Student: A glutamate on a helix of our target, a bacterial mRNA interferase, points toward the binder, an antibody Fv with a heavy chain (HC) and a light chain (LC).

The target sequence is: MSTLKWAIMEANLDPVVGAEQKGSRPVLVVSNEEFNQIMPNVTIIPLTSTKRRLYPSEVLLSRGIAGQPLDSIAMIHQVRTISKMRLGNRLGYLTDLQIRVAVNEAIKEHFDLA

The starting design is: VH: QVQLQESGPGLVKPSETLSLTCTVSGFSVSNAYLHWVRQAPGKGLEWLGVISGSGVSTYNTPFTSRLTISVDTSKNQFSLKLSSVTAADTAVYYCARGRDTALGHWGQGTLVTVSS VL: EIVLTQSPDFQSVTPKEKVTITCRASQSVYSSLHWYQQKPDQSPKLLIKHSSQLVSGIPSRFSGSGSGTDFTLTINSLEAEDAATYYCQQSAKLPKTFGQGTKLEIK

Predicted structure:
């Protein structure tokens, strides 16, 4: 899988303020691939392996999805545009169509899009 | 409906600059990825470059020193300038909208002939 | 850059027949391979994106398959209006590149 869109990448998100997700962690790339091919930035959704109830604007990636070793929560409400310089290794790639739809629907809901 | 239309001089002298404009309707260039592709008579398609609505561009390697693509969001247009042209630059020039990395909408094309 | 090689360069075909055109990439393009139709004196028209996704409004007799380096465009039951030149195009890496084209003519 060659595209950055739907890739799970390691990314260093520091520095941050307040309740922003910090540290080096897996992120799901969600920016469109035309953007990804020509721009120095990408838009990502951080993942957390914290076991907890999902908030609104979150999607569960069960263990094994996209190569992730633990259940992961995609935190759409933490969506962020970051420099490609923050990206590390490719960790996986989300191929599951139902989960892609869930992510897209969570994005729409979070931004009040139809 | 989405439309793209190329315009500019059909004849350019060698060593001069080829200049084309693509006029767009049905979408805003500010939210789009805009490409130039050319086709020499009887030949295949050659990708020249892309520009985003914010003005960030990438050119095909042989053209990096001669090609400028620019965008004018107020006129909903983008343009191509190709300097120091030769007969090898004679082609039909197409503008196209990129989406999902495919070229889904194309202009009608305009023939530019490089001749003395 | 990634070179795309189409086969055949030219094919003369009878209406209602099945037509197969192949595209081979010099390195993996994964599924980032698109197909275009170009009729004489017209601009290219996108038929298939991402190897196998039929574009809205394109007749269902067109289909695509493949991944990695080997791709196929299929026309099931060719119609006279399908006489055209067909191009594959990869978008896995910039610069975007096209195959040399396959010209289909009606017998």
């Amino acid at each position: 899988m060659s595209t950055l869109k739907w890739a799970i990448m390691e990314a260093n998100l520091d520095p941050v303020v307040g309740a922003e997700q910090k540290g080096s962690r897996p992120v799901l790339v969600v920016s469109n691939e035309e953007f990804n091919q020509i721009m120095p930035n990408v838009t990502i959704i951080p993942l957390t392996s914290t076991k907890r109830r999902l908030y609104p604007s979150e999607v569960l990636l069960s263990r094994g999805i996209a190569g992730q070793p633990l259940d992961s929560i995609a935190m759409i409400h933490q969506v962020r545009t970051i420099s490609k310089m923050r990206l590390g290794n490719r960790l996986g790639y989300l191929t599951d169509l139902q989960i892609r739809v869930a992510v897209n629907e969570a994005i729409k809901e979070h931004f009040d899009l139809a | 409906q989405v439309q793209l239309q190329e315009s500019g001089p059909g004849l350019v002298k060698p060593s001069e600059t080829l200049s084309l404009t693509c006029t767009v309707s049905g979408f805003s260039v500010s939210n789009a990825y805009l490409h130039w592709v050319r086709q020499a008579p009887g030949k295949g398609l050659e990708w020249l470059g892309v520009i985003s609505g914010s003005g960030v561009s990438t050119y095909n390697t042989p053209f990096t020193s001669r090609l400028t693509i620019s965008v004018d969001t107020s006129k909903n247009q983008f343009s191509l300038k190709l300097s120091s042209v030769t007969a090898a630059d004679t082609a039909v020039y197409y503008c196209a909208r990129g989406r999902d990395t495919a070229l889904g909408h194309w202009g009608q094309g305009t023939l530019v002939t490089v001749s003395s | 850059e990634i070179v795309l090689t189409q086969s055949p360069d030219f094919q003369s075909v009878t209406p209602k027949e099945k037509v197969t055109i192949t595209c081979r990439a010099s390195q993996s393009v994964y599924s980032s391979l698109h197909w275009y139709q170009q009729k004489p004196d017209q601009s290219p028209k996108l038929l298939i994106k991402h190897s196998s996704q039929l574009v809205s409004g394109i007749p269902s007799r067109f289909s695509g398959s493949g991944s990695g380096t080997d791709f196929t465009l299929t026309i099931n039951s060719l119609e006279a209006e399908d006489a055209a030149t067909y191009y594959c195009q990869q978008s896995a890496k910039l610069p975007k590149t096209f195959g040399q084209g396959t010209k289909l003519e009606i017998k």

What surrounds that glutamate?

Tutor: It is target E34, numbering sequentially along each chain rather than by an antibody scheme. HC H35 and the backbone of HC T101 hydrogen-bond to it, while HC Y33 lies against it and target F35 and I38. Every structure and binding outcome we discuss is computed, not measured. Binder residues carry HC or LC, and each mutant is compared with the parent, the best design so far.

Student: What does LC A92S do in CDR-L3?

Tutor: It is predicted to be harmless, with no real gain, so the parent stays. Alanine only grazes target Q37, and serine does the same. The added hydroxyl finds no hydrogen-bond partner on the target in this model.

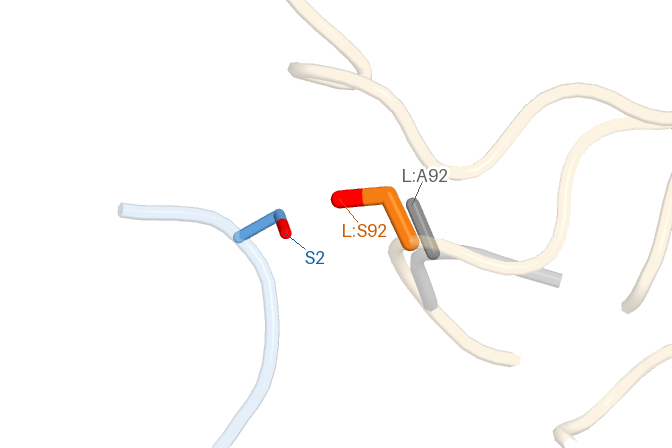
LC A92S is shown near target S2, with the old side chain gray, the new one orange and target residues blue. Only one of the repeated predictions is pictured each time, with dashes for its possible hydrogen bonds; a bond that most other predictions lack is treated as absent in the text.

Student: And HC T58K, in CDR-H2?

Tutor: Predicted affinity is about level. Threonine scarcely reaches target I38, whereas the longer lysine rests against it. That extra contact brings no evident benefit, and the substitution is not kept.

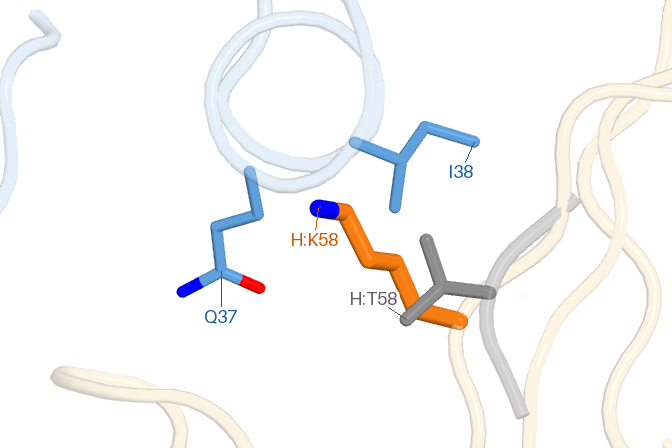
HC T58K is shown with target Q37 and I38.

Student: What happens with HC T101G, in CDR-H3?

Tutor: It is predicted to improve binding, and this mutant becomes the parent. Glycine gives up threonine's packing against target E33 but keeps the backbone hydrogen bond to target E34. Next door, HC D100 gains a salt bridge with target K5 and a hydrogen bond to the backbone of target E33, while LC Y30 trades contact with target M1 for target Y93. Removing the branched side chain may let the loop settle more closely against the helix.

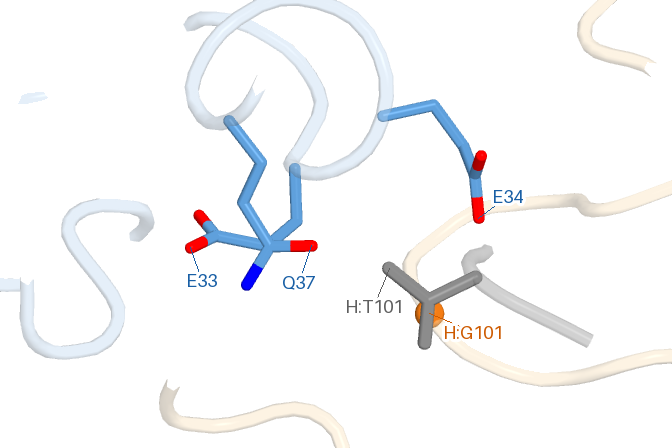
HC T101G appears beside target E33, E34 and Q37.

Student: How does LC A92L fare?

Tutor: It is computed to be strongly unfavorable and is dropped. In the current parent, alanine sits against target T3, and their backbones share a hydrogen bond. With leucine, the complex cannot be modelled reliably. The larger side chain probably does not fit so close to the target, though no trustworthy contacts are available to confirm that.

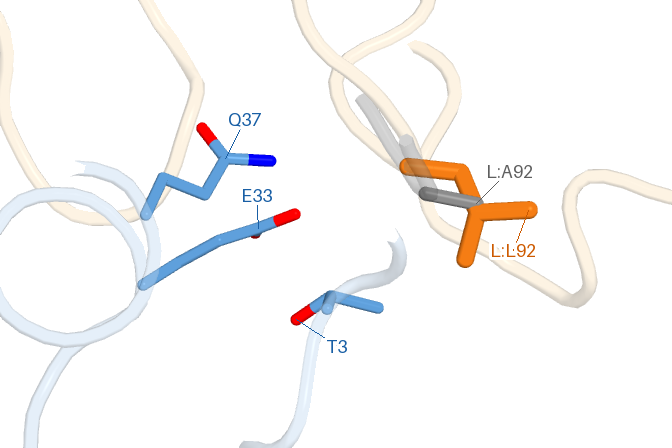
LC A92L is drawn with target T3, E33 and Q37.

Student: What about LC S31D, in CDR-L1?

Tutor: Predicted affinity rises sharply, and the substitution is carried forward. Serine hydrogen-bonds to target Y93. Aspartate preserves that bond, packs against the tyrosine and forms a salt bridge with target R100. Elsewhere, HC V56 gains contact with target I38. The likely advantage is that a short carboxylate can serve the existing partner while also pairing with a nearby positive charge.

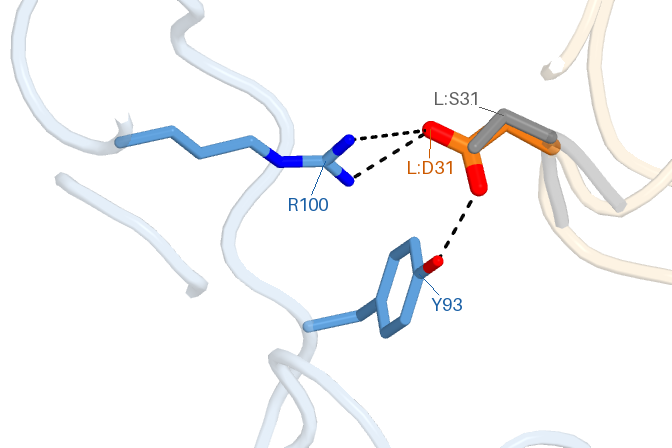
LC S31D is shown with target Y93 and R100.

Student: How does LC D31E compare?

Tutor: It is predicted to impair binding, so aspartate stays. Glutamate makes the same kinds of contact with target Y93 and the same salt bridge with target R100, so the contacts do not explain the difference. Its extra methylene may be harder to hold in a suitable geometry.

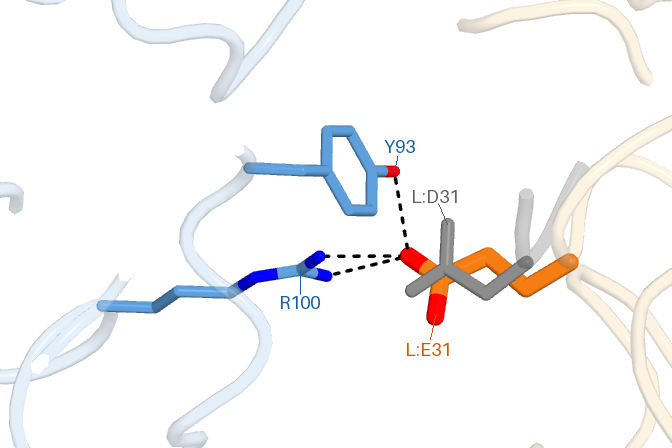
LC D31E is shown with target Y93 and R100.

Student: What is the result of HC Y33R, in CDR-H1?

Tutor: This one is predicted to be very harmful, and the parent is unchanged. Tyrosine covers target E34, F35 and I38, while the arginine mutant has no dependable bound arrangement. A positive charge might seem suited to a nearby glutamate, but the rest of this patch is hydrophobic and probably prefers a broad aromatic ring.

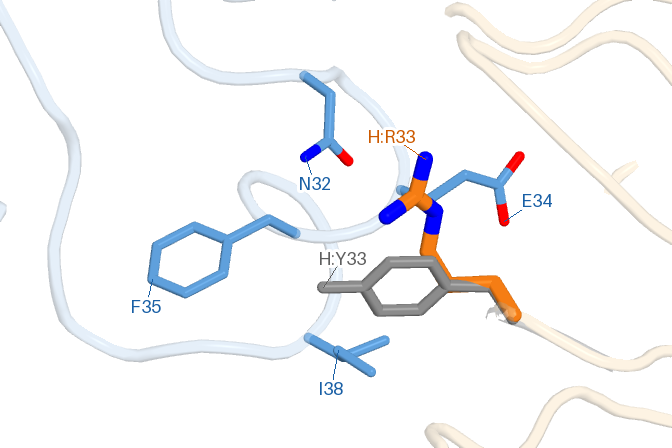
HC Y33R is laid onto the parent's pose, with target N32, E34, F35 and I38.

Student: And the opposite charge, HC Y33E?

Tutor: Predicted affinity falls steeply, so tyrosine is retained. Again the prediction cannot place the antibody with confidence. Glutamate could repel target E34, but since both charges fare badly, the simpler inference is that both mutants miss the ring's packing against the helix.

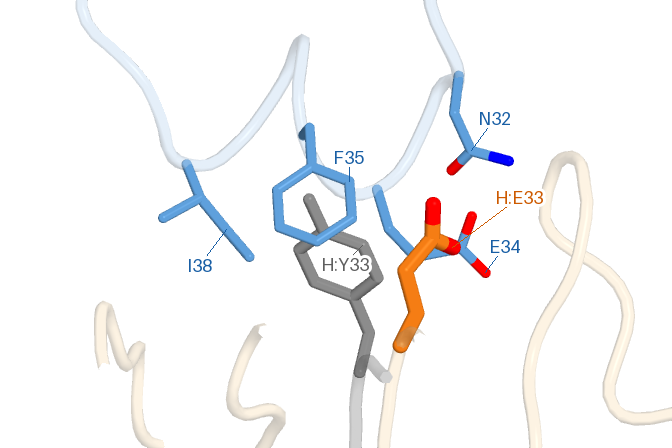
HC Y33E appears with target N32, E34, F35 and I38.

Student: What does LC D31W do?

Tutor: It is computed to be highly unfavorable and is set aside. Tryptophan lies against target Y93 and T95 but loses aspartate's hydrogen bond to target Y93 and salt bridge with target R100. Beyond that position, LC Y30 loses its hydrogen bond to target R90 and its packing against target Y93, and HC D100 loses its bond to the backbone of target E33. The bulky ring seems to disturb the wider fit as well as removing the charge pair.

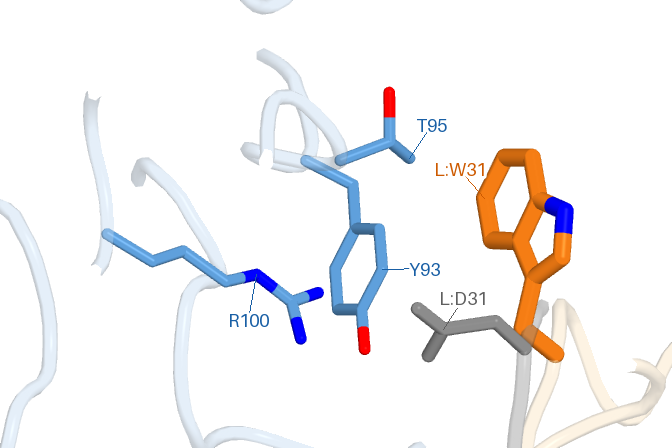
LC D31W is drawn with target Y93, T95 and R100.

Student: What about HC G101Y?

Tutor: That substitution is predicted to impair binding severely, and glycine remains. The parent's backbone hydrogen-bonds to target E34 here, but with tyrosine no credible complex emerges. Since glycine also outperforms threonine, this position probably has little room for a side chain.

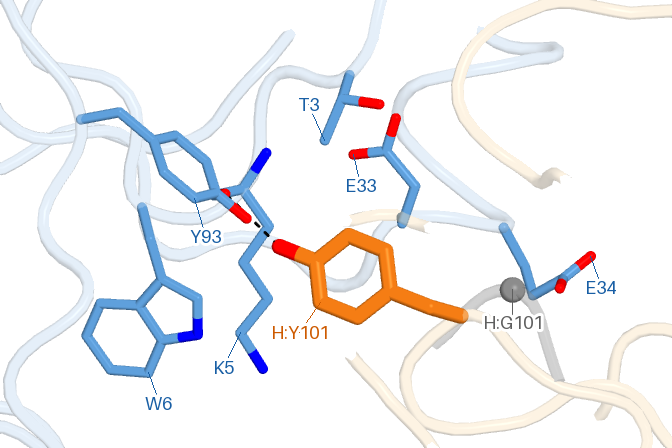
HC G101Y is shown among target T3, K5, W6, E33, E34 and Y93.

Student: How does LC Q53I, in CDR-L2, turn out?

Tutor: It is computed to be neutral and is not adopted. Glutamine only brushes target L97 and R100, and isoleucine brushes just the leucine. The position appears too peripheral for this change in polarity to matter.

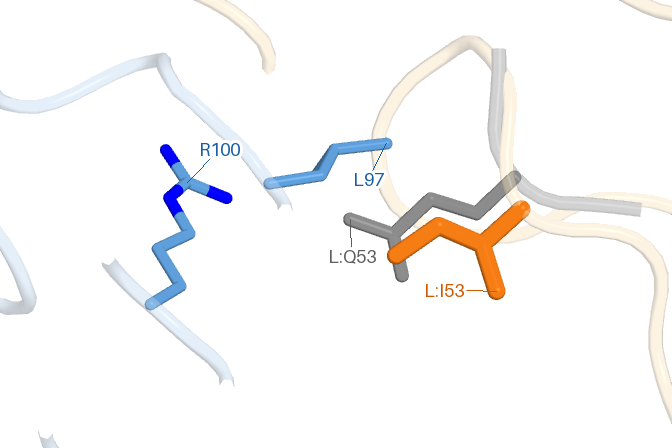
LC Q53I appears near target L97 and R100.

Student: And HC V50K, in CDR-H2?

Tutor: Predicted affinity falls a long way, so valine stays. Valine makes only glancing contact with target E34 and I38. Lysine forms a salt bridge with target E34 and hydrogen-bonds to its backbone and to target Q37. Those contacts look attractive and do not account for the outcome. Perhaps fitting a long, charged side chain into the interface and stripping away its water costs more than the new bonds repay.

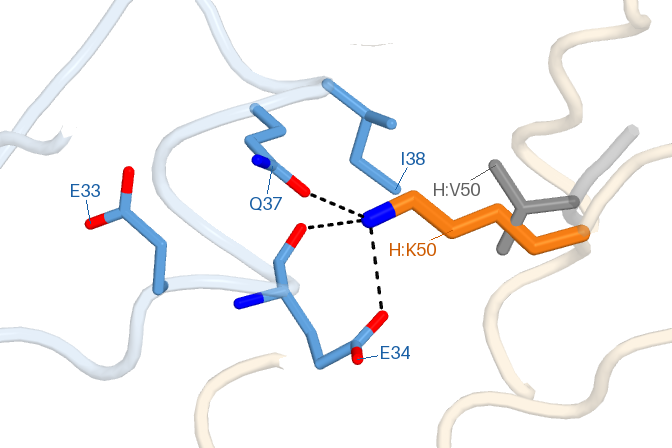
HC V50K is drawn with target E33, E34, Q37 and I38.

Student: What happens with HC D100W, in CDR-H3?

Tutor: It is predicted to be harmful and is not kept. Aspartate lies against target K5, pairs with its charge and hydrogen-bonds to the backbone of target E33. Tryptophan finds no consistent contact with the target, and neighboring HC G101 loses its backbone bond to target E34, which suggests that the loop is displaced.

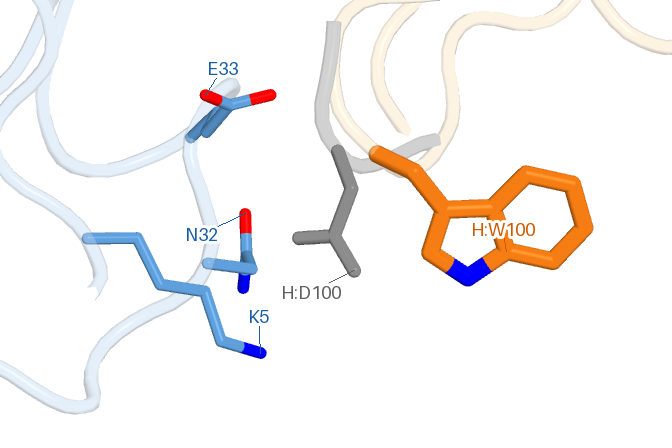
HC D100W is shown with target K5, N32 and E33.

Student: What does HC H35Y do in CDR-H1?

Tutor: It is computed to be unfavorable, so histidine stays. Tyrosine still hydrogen-bonds to target E34 and adds packing against it, but the surroundings rearrange. LC K96 loses its salt bridge with target E34 and hydrogen-bonds to target Q37 instead. HC D100 gains a backbone bond to target E34, yet also brings its own negative charge close to that glutamate. The poorer charge arrangement may outweigh the added contacts.

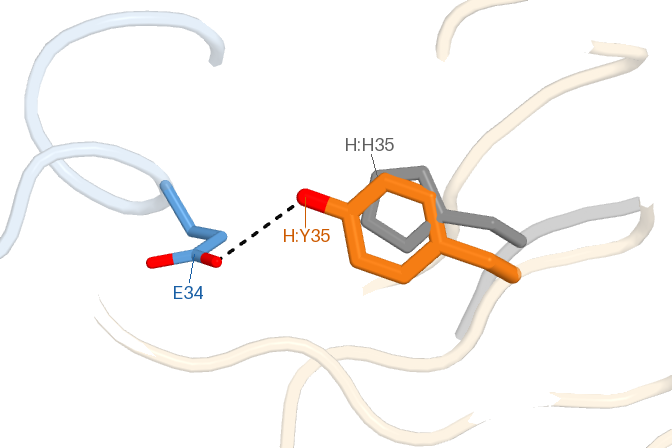
HC H35Y appears beside target E34.

Student: How about HC D100G?

Tutor: Predicted affinity hardly moves, and the parent stands. Glycine loses the salt bridge with target K5 and the bond to the backbone of target E33, leaving only faint contact with target E33 and E34. Aspartate's contacts therefore look dispensable, and the tryptophan mutant more likely suffers from its bulk than from the missing charge.

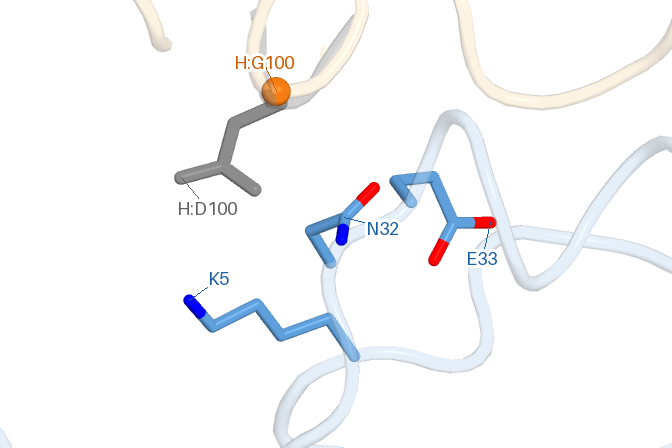
HC D100G is shown with target K5, N32 and E33.

Student: What does LC A92S do in the current parent?

Tutor: Here it is predicted to be helpful, and it is kept. Alanine already shares a backbone-to-backbone hydrogen bond with target T3. Serine retains it, adds hydrogen bonds to that threonine's backbone and side chain, and bonds through its own backbone to target Q37. LC Y30 also comes to rest against target T3.

The same substitution makes no predicted difference in the starting design, where this position lacks the bond to target T3. The intervening changes plausibly bring a partner within the hydroxyl's reach, so a substitution's value can depend on its parent.

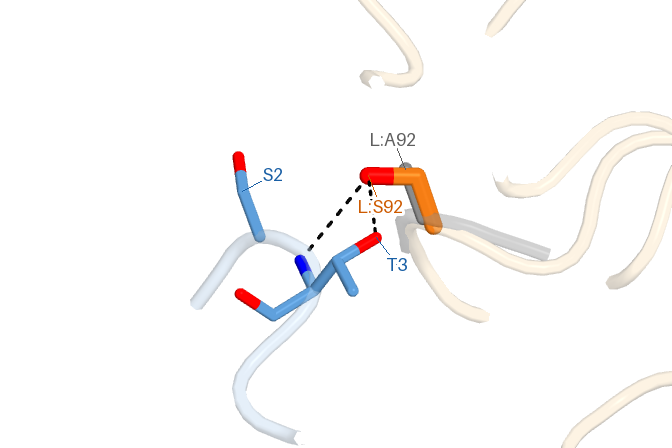
LC A92S is drawn with target S2 and T3.

Student: Which design is best overall?

Tutor: It is HC T101G + LC S31D + LC A92S, which has a confidently modelled interface and is predicted to bind far better than the start.

Its sequence is: VH: QVQLQESGPGLVKPSETLSLTCTVSGFSVSNAYLHWVRQAPGKGLEWLGVISGSGVSTYNTPFTSRLTISVDTSKNQFSLKLSSVTAADTAVYYCARGRDGALGHWGQGTLVTVSS VL: EIVLTQSPDFQSVTPKEKVTITCRASQSVYDSLHWYQQKPDQSPKLLIKHSSQLVSGIPSRFSGSGSGTDFTLTINSLEAEDAATYYCQQSSKLPKTFGQGTKLEIK

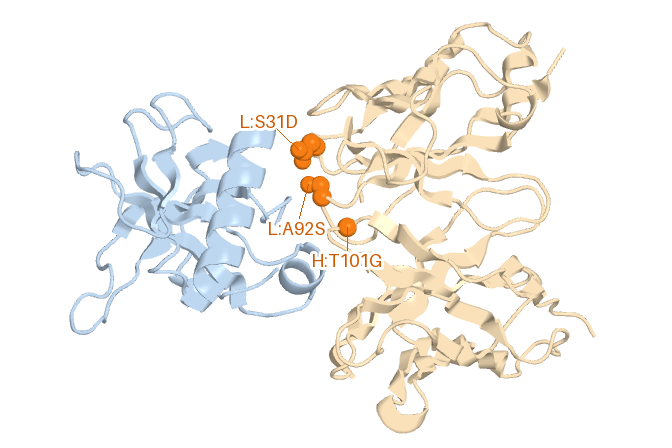
The whole final complex is shown with the target pale blue, the binder pale orange and the side chains that differ from the start as orange spheres.

Student: So what does this target want from a binder?

Tutor: At the helix bearing target E34, the predictions favor aromatic HC Y33 across target E34, F35 and I38, with HC V56 against target I38 and M39 and LC L94 against target Q37. The glutamate itself is held by HC H35, the positive charge of LC K96 and the backbone of HC G101, where having no side chain appears best.

On the light chain, they favor short polar residues: LC D31 to link target Y93 and R100, and LC S92 to hydrogen-bond with target T3 once the backbones meet. The ring of LC Y30 spans target S2, T3, R90 and Y93, although no mutant tests its contribution.

They disfavor bulky replacements at HC 100, HC 101, LC 31 and LC 92, either charge at HC 33, tyrosine at HC 35, lysine at HC 50, and even the longer acid at LC 31. The changes tried at HC 58 and LC 53 make little difference, as does glycine at HC 100. Overall, the predictions favor side chains that fit the available space over those that merely add contacts.